The target is a SnoaL-like domain-containing protein from Trichoderma.

Target sequence: MSPQPIEKITKIYTHLLTLHPESSPDALDQFASYFSPSCKVYLKSMREANDPATDRAAIVSHLREYLKDQVLEQRNVISQSVSEDGEGGVRVFVEMENRYNVHGQILDRFPETLVATFDEEGLVNSFKLYSCRSHIVMLIQTATGEGPYSEAVMK

Starting nanobody, numbered sequentially along its chain: QVQLQESGGGLVQPGGSLRLSCSASGSFIRNYIMGWYRQALGKQRELVANITGGGKTKYIDSVKGRFTISRDNAKNMVYLQMNSLKPEDTAVYFCNAQRYRVYDGEIVDDYWGQGTQVTVSS

Co-folded model of the target and the binder:
Amino acid sequence: MSPQPIEKITKIYTHLLTLHPESSPDALDQFASYFSPSCKVYLKSMREANDPATDRAAIVSHLREYLKDQVLEQRNVISQSVSEDGEGGVRVFVEMENRYNVHGQILDRFPETLVATFDEEGLVNSFKLYSCRSHIVMLIQTATGEGPYSEAVMK
Amino acid sequence: QVQLQESGGGLVQPGGSLRLSCSASGSFIRNYIMGWYRQALGKQRELVANITGGGKTKYIDSVKGRFTISRDNAKNMVYLQMNSLKPEDTAVYFCNAQRYRVYDGEIVDDYWGQGTQVTVSS
């Protein structure tokens, strides 16, 4: 029996919770293996990801850049639902409040919403993350000195 | 959970140089803001320099241009290069690893080494 759609998403996040900037290539490849070889994956907010990862190699590349600046330390699911279309397609919605470490800056209770769909093999083929990415970008800029915001905005 | 061990302290003449090293174990320093603090006899511990996981540095005014903090995340090491040393730099130097909560600035993790003595005298 295939795992329920919620269990598939939980497994992805359980793996992501083990990842850090120094994770091995094999750990990154294992993360990508939860996704369809042909996919549309946004690991960051939709605005930032006008250019989603569309295959497993791109997921690994995007994940490596992600981990340079942020580490997921806690996932708190607030609500979730599963919707079925008339053709047996499945869509998962998850509302979360997550904890991130951004270069030693702990961002608690960060709201994120995930919408995900699956291919016929049960692999995730769409992974859309909705969040206010500006908070994380500002924390990255604080920690690196590099970023898009003026000094006035950063105050 | 993070164990920090300093080395490289010693006796040096004014104008001399020392390089302090801090070895970390138990966690990856990339996840922390790393710092050097010092405490002179009879004084409060004060920040000297810190460096974020992203490489941004801060220094107190009295050491700017003379001291350089750096990190090697792959070796889990932090360094303090101290040049043009003055007698007032005499202190015990402590390595520190911190994380803080963004919304109120509270320190949520705070780990310290045992310290290494630096003495600057002729």
């Amino acid at each position: 029996m295939s795992p329920q759609p919620i269990e598939k998403i939980t497994k992805i996040y359980t793996h992501l919770l083990t990842l850090h900037p120094e994770s091995s290539p094999d750990a990154l490849d294992q993360f990508a293996s939860y996704f369809s070889p042909s996919c549309k994956v946004y690991l960051k907010s939709m605005r930032e990801a006008n250019d989603p990862a569309t295959d497993r190699a791109a997921i690994v590349s995007h994940l490596r850049e992600y981990l340079k600046d942020q580490v997921l330390e806690q996932r708190n699911v607030i609500s979730q639902s599963v919707s079925e279309d008339g053709e047996g397609g499945v869509r998962v919605f998850v509302e979360m409040e997550n904890r991130y470490n951004v270069h030693g800056q702990i961002l608690d209770r960060f709201p994120e919403t995930l919408v995900a769909t699956f291919d016929e093999e049960g692999l995730v083929n769409s992974f859309k993350l909705y969040s206010c990415r500006s908070h994380i970008v500002m924390l990255i800029q604080t920690a690196t000195g590099e970023g898009p915001y003026s000094e006035a905005v950063m105050k | 959970q993070v164990q920090l061990q300093e080395s490289g302290g010693g006796l040096v003449q004014p104008g001399g140089s020392l390089r302090l090293s801090c070895s970390a174990s138990g966690s990856f320093i990339r996840n922390y803001i790393m710092g050097w603090y010092r405490q002179a006899l009879g004084k409060q511990r004060e920040l000297v320099a810190n460096i974020t996981g992203g490489g941004k540095t801060k220094y107190i005014d009295s050491v700017k241009g003379r001291f350089t903090i750096s990190r090697d995340n792959a070796k889990n090491m932090v360094y303090l290069q101290m040049n043009s040393l003055k007698p007032e730099d005499t202190a015990v130097y402590f390595c520190n690893a911190q994380r803080y909560r963004v919304y109120d600035g509270e320190i949520v993790d705070d780990y310290w080494g045992q310290g290494t003595q630096v003495t600057v005298s002729s």

All structures here were computed, and every outcome is a prediction drawn from a modelled interface rather than a measurement.

## Step 1: position 99

The edit R to I at position 99, in the binder's CDR3, ranked lower than the parent, the best design so far. The arginine had formed a salt bridge with target E73 and packed against target G104 and I106, despite lying near the target's own positively charged R99. The variant could not be placed with confidence. Isoleucine is shorter and uncharged, so losing the salt bridge was a likely cause.

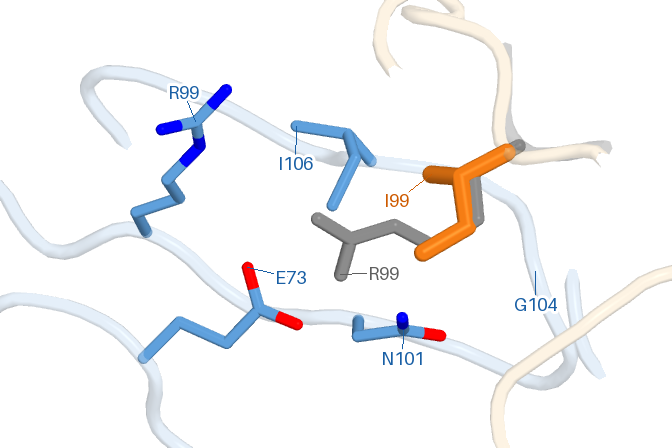
R to I at binder position 99 near target E73, R99 and I106, with the old side chain gray, the new one orange and target residues blue. Here and below, any dashes link polar atoms that lie close in one sampled model; the text follows the consensus of the predictions, so the two can differ.

## Step 2: position 31

With N to L at position 31, in CDR1, the design ranked higher and became the parent. The asparagine had engaged the target only through a backbone hydrogen bond to N101. Leucine kept that bond and added packing against target P21 and V71. Both are nonpolar, so a hydrophobic side chain probably made better use of this surface.

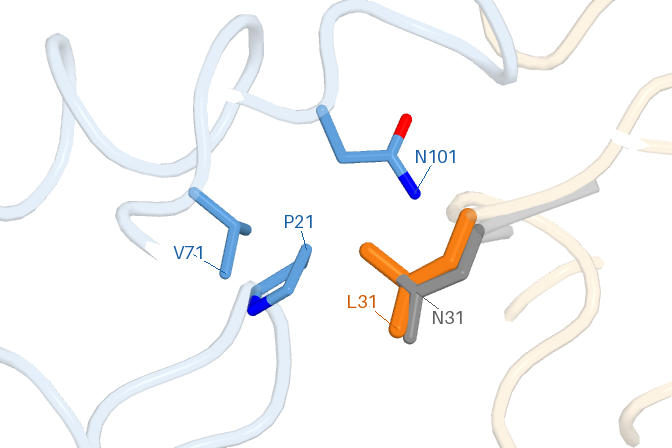
N to L at binder position 31, beside target P21, V71 and N101.

## Step 3: position 31

L to F at position 31 ranked far lower, and leucine stayed. The ring preserved leucine's contacts and also packed on target D69, Q70 and N101, while binder R101 picked up target D108. However, binder G54 lost its hydrogen bond to target H103, and binder V102 stopped packing on target I106. The ring may have been too bulky to fit without shifting the other loops.

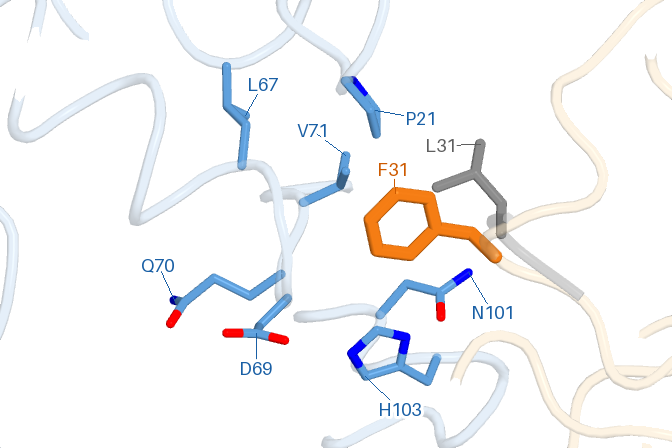
L to F at binder position 31, among target P21, D69, Q70, V71 and N101.

## Step 4: position 108

Changing V to I at position 108, in CDR3, left the ranking about level, and the edit was not kept. Valine had only grazed target R99 and I106, whereas the slightly larger isoleucine packed against I106. This extra contact at the fringe of the interface apparently mattered little.

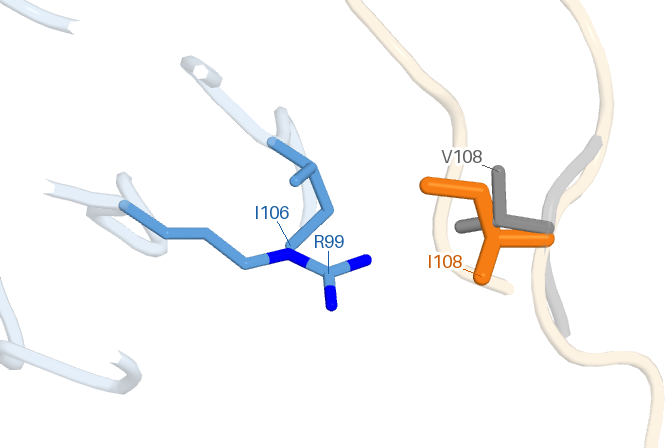
V to I at binder position 108, with target R99 and I106.

## Step 5: position 99

The design carrying R to F at position 99 ranked far lower and was dropped. As with isoleucine, no reliable binding arrangement emerged. Phenylalanine offers a broad packing surface but cannot pair with the charge of target E73. Together, the two substitutions suggested that hydrophobic bulk could not replace arginine's charge and reach.

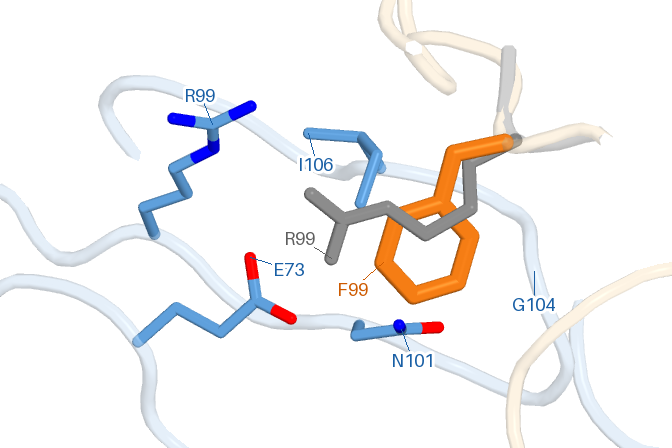
R to F at binder position 99, laid onto the parent's pose near target E73, G104 and I106.

## Step 6: position 33

I to Q at position 33, in CDR1, ranked lower, so isoleucine remained. It had lightly brushed target H103 and G104, and glutamine brushed only G104, while binder L31 gained packing on target N101. Such small differences did not explain the result well. Isoleucine may have helped by supporting the shape of the binder's own loop.

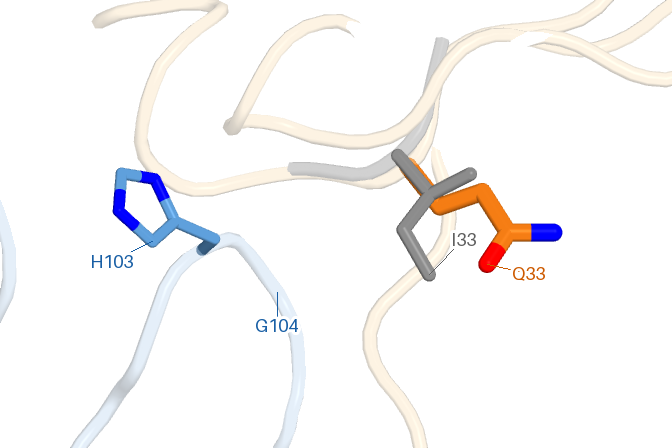
I to Q at binder position 33, next to target H103 and G104.

## Step 7: positions 30 and 100

Two edits came together, R to K at position 30 and Y to I at position 100, and the pair ranked higher. Both were carried forward. In CDR1, lysine did what arginine had done, packing on target P21 and K68 and hydrogen bonding to the K68 backbone. In CDR3, isoleucine gave up tyrosine's packing on target Q105 but kept the backbone-to-backbone hydrogen bonds with target G104 and I106. Isoleucine favors an extended backbone, which suits pairing with a strand.

Elsewhere, binder L31 packed on target N101, and the backbone of binder G53 formed hydrogen bonds with target H103. The smaller side chains may have let the loops settle closer, but neither edit could be credited alone.

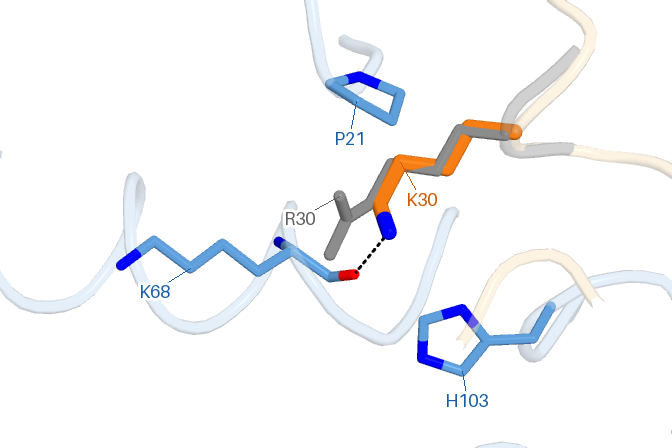
R to K at binder position 30, with target P21, K68 and H103.

## Step 8: positions 31 and 52

Combining L to N at position 31 with T to I at position 52 ranked far lower, and neither edit was kept. Asparagine retained the backbone bond to target N101 but lost the packing on P21, V71 and N101. In CDR2, threonine had packed on target A143 and hydrogen bonded to its backbone. Isoleucine packed on target A143 and H103 but had no hydroxyl to make that bond, and binder G53 also lost a hydrogen bond to H103. Step 2 suggested that the asparagine was partly responsible, though the isoleucine's share stayed unknown.

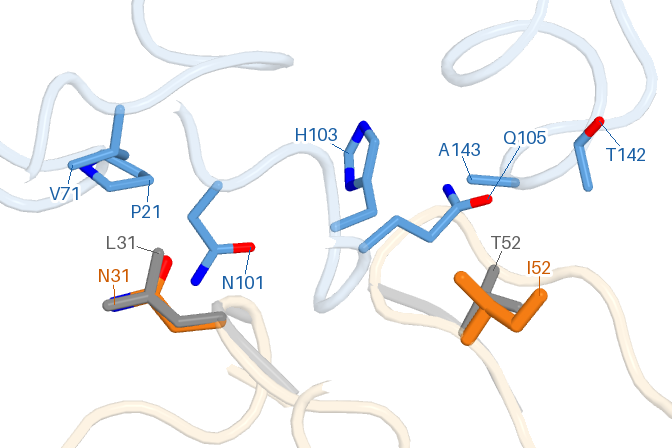
L to N at binder position 31 and T to I at position 52, with target P21, V71, N101, H103 and A143.

## Step 9: position 31

A far lower ranking followed L to S at position 31, and the parent stood. Serine held the backbone bond to target N101, but leucine's packing on P21, V71 and N101 disappeared. Considered alongside asparagine and phenylalanine, this pointed to a site that needed a nonpolar side chain of moderate size.

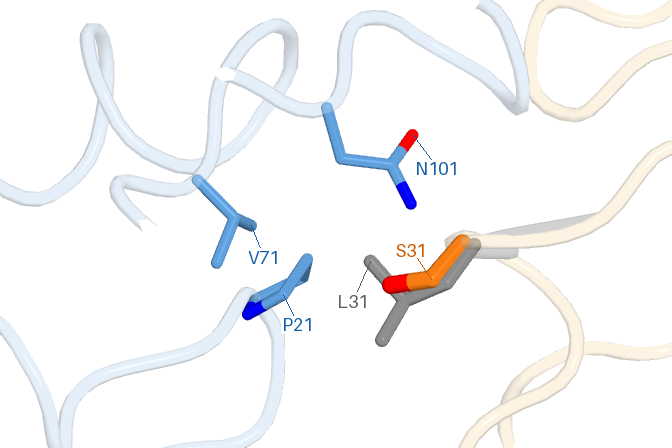
L to S at binder position 31, facing target P21, V71 and N101.

## Step 10: position 33

The edit I to P at position 33 ranked far lower and was discarded. In this parent, isoleucine packed on target G104, whereas proline only skimmed G104 and H103. The losses spread along CDR1: binder F28 left target E22, and binder K30 lost both its packing and its hydrogen bond with target K68. Proline restricts the backbone and lacks an amide hydrogen, so it plausibly distorted the loop. As with glutamine, the position seemed to matter more than its modest contacts implied.

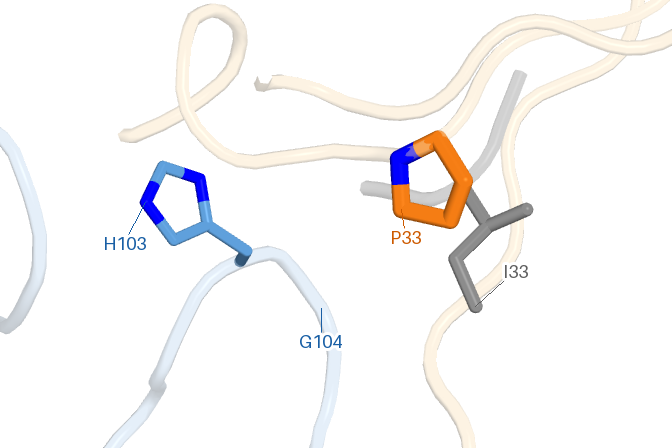
I to P at binder position 33, near target H103 and G104.

## Step 11: position 54

Replacing G with Y at position 54, in CDR2, ranked far lower, and glycine was retained. Its backbone had hydrogen bonded to target H103, but the variant's placement was too uncertain to assign contacts. Glycine fits tight spaces and allows backbone angles that other residues resist, and tyrosine may have removed either advantage.

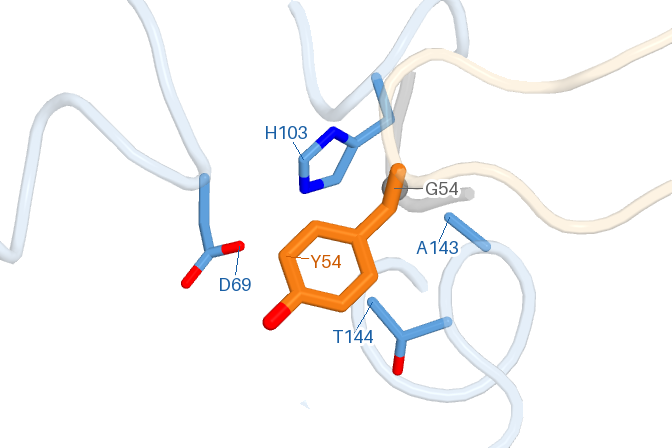
G to Y at binder position 54, with target D69, H103, A143 and T144.

## Step 12: position 103

Y to N at position 103, in CDR3, ranked higher and gave the next parent. Tyrosine had made no lasting contact with the target. Asparagine packed against target D108 and hydrogen bonded to its backbone, a task well suited to a short amide side chain. Binder R101 also gained packing on D108, and binder V102 exchanged its packing on target I106 for L107. The edit probably extended CDR3's hold along the target strand into the following loop.

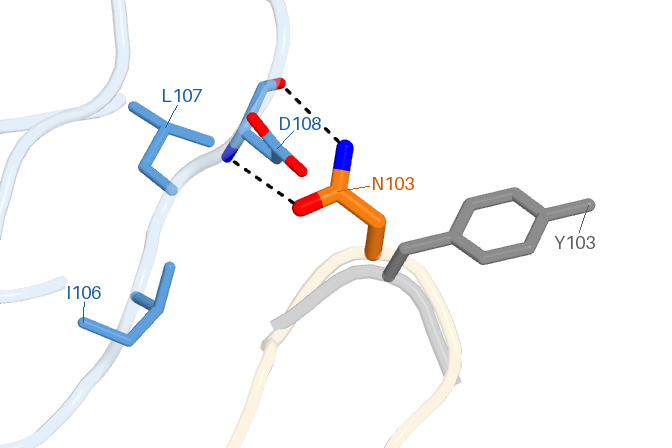
Y to N at binder position 103, alongside target I106, L107 and D108.

## Step 13: positions 31 and 103

Together, L to F at position 31 and N to T at position 103 ranked far lower, leaving the parent unchanged. The ring again reached target D69 and Q70, and again CDR2 lost a hydrogen bond to target H103, this time from G53. Threonine kept none of asparagine's steady contact with target D108. Phenylalanine alone had caused a large drop in step 3, so threonine's own cost could not be judged.

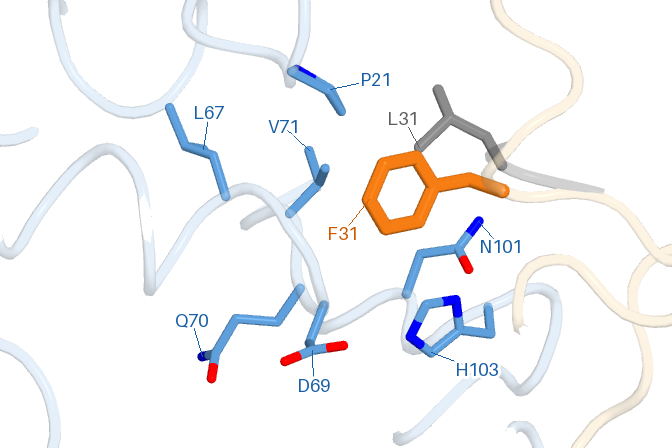
L to F at binder position 31, with target P21, D69, Q70, V71 and H103.

## Step 14: position 54

On the current parent, G to Y at position 54 ranked far lower and was set aside. This time the contacts could be read. Tyrosine packed on target H103 and T144 in place of glycine's backbone bond to H103, and binder K56 gained a hydrogen bond to the backbone of target T142. Meanwhile, binder K30 lost its hold on target K68, and binder L31 its packing on target N101. Making room for the ring seemed to pull CDR1 away.

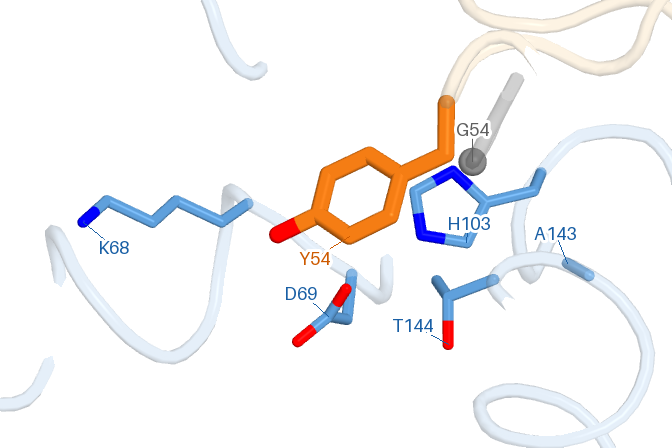
G to Y at binder position 54, among target K68, H103, A143 and T144.

## Step 15: positions 28 and 53

The pairing of F to L at position 28 with G to S at position 53 ranked far lower, and neither edit was adopted. In CDR1, leucine packed on target H20 and E22 as phenylalanine had. In CDR2, serine packed on and hydrogen bonded to target H103, replacing glycine's backbone bonds. Binder G54 lost its bond to H103, binder K56 its backbone pairing with target A143, and binder L31 its packing on target N101. This pattern suggested a disturbed CDR2, although the edits were never tested separately.

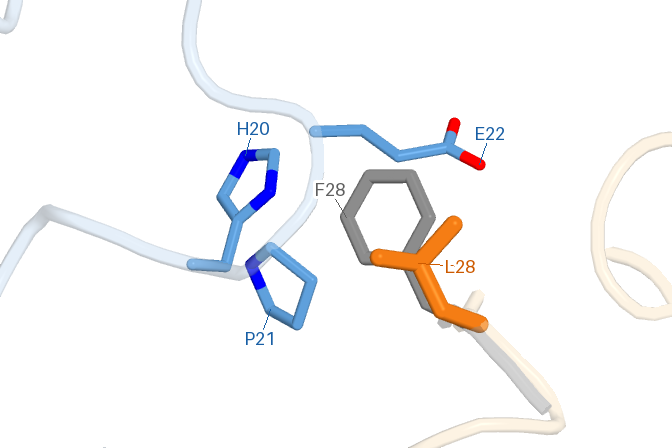
F to L at binder position 28, against target H20, P21 and E22.

## The resulting design

The best design came from step 12. It carried R to K at position 30, N to L at 31, Y to I at 100 and Y to N at 103. It ranked far higher than the start, with a confidently predicted interface.

Final sequence: QVQLQESGGGLVQPGGSLRLSCSASGSFIKLYIMGWYRQALGKQRELVANITGGGKTKYIDSVKGRFTISRDNAKNMVYLQMNSLKPEDTAVYFCNAQRIRVNDGEIVDDYWGQGTQVTVSS

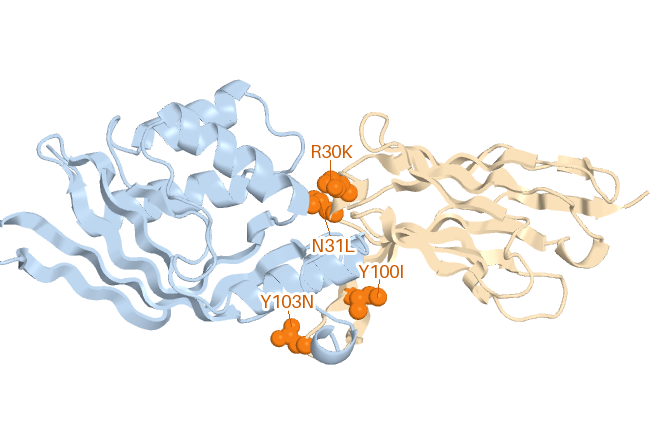
The final complex, with the target pale blue, the binder pale orange and side chains that differ from the start as orange spheres.

## What this target wants

The predictions favored a CDR3 running along the target strand, with binder I100 and V102 pairing backbone to backbone across target G104 to I106, and V102 packing on target Q105, L107 and L139. On either side, they favored arginine at binder position 99, facing target E73, and a short amide at 103, bonding to the backbone of target D108.

In CDR1, they favored a medium hydrophobic side chain, leucine, at 31 against target P21 and V71, with isoleucine at 33. Binder F28 covered target H20 and E22, and either lysine or arginine at 30 reached target K68. In CDR2, the favored arrangement kept glycines at 53 and 54 against target H103, with binder T52 and K56 holding target A143, though only position 54 was tested alone.

The predictions disfavored hydrophobic replacements at binder position 99, small polar or aromatic residues at 31, glutamine or proline at 33, and tyrosine at 54. Added packing did not help when it came at the expense of the hydrogen bonds holding the other loops in place.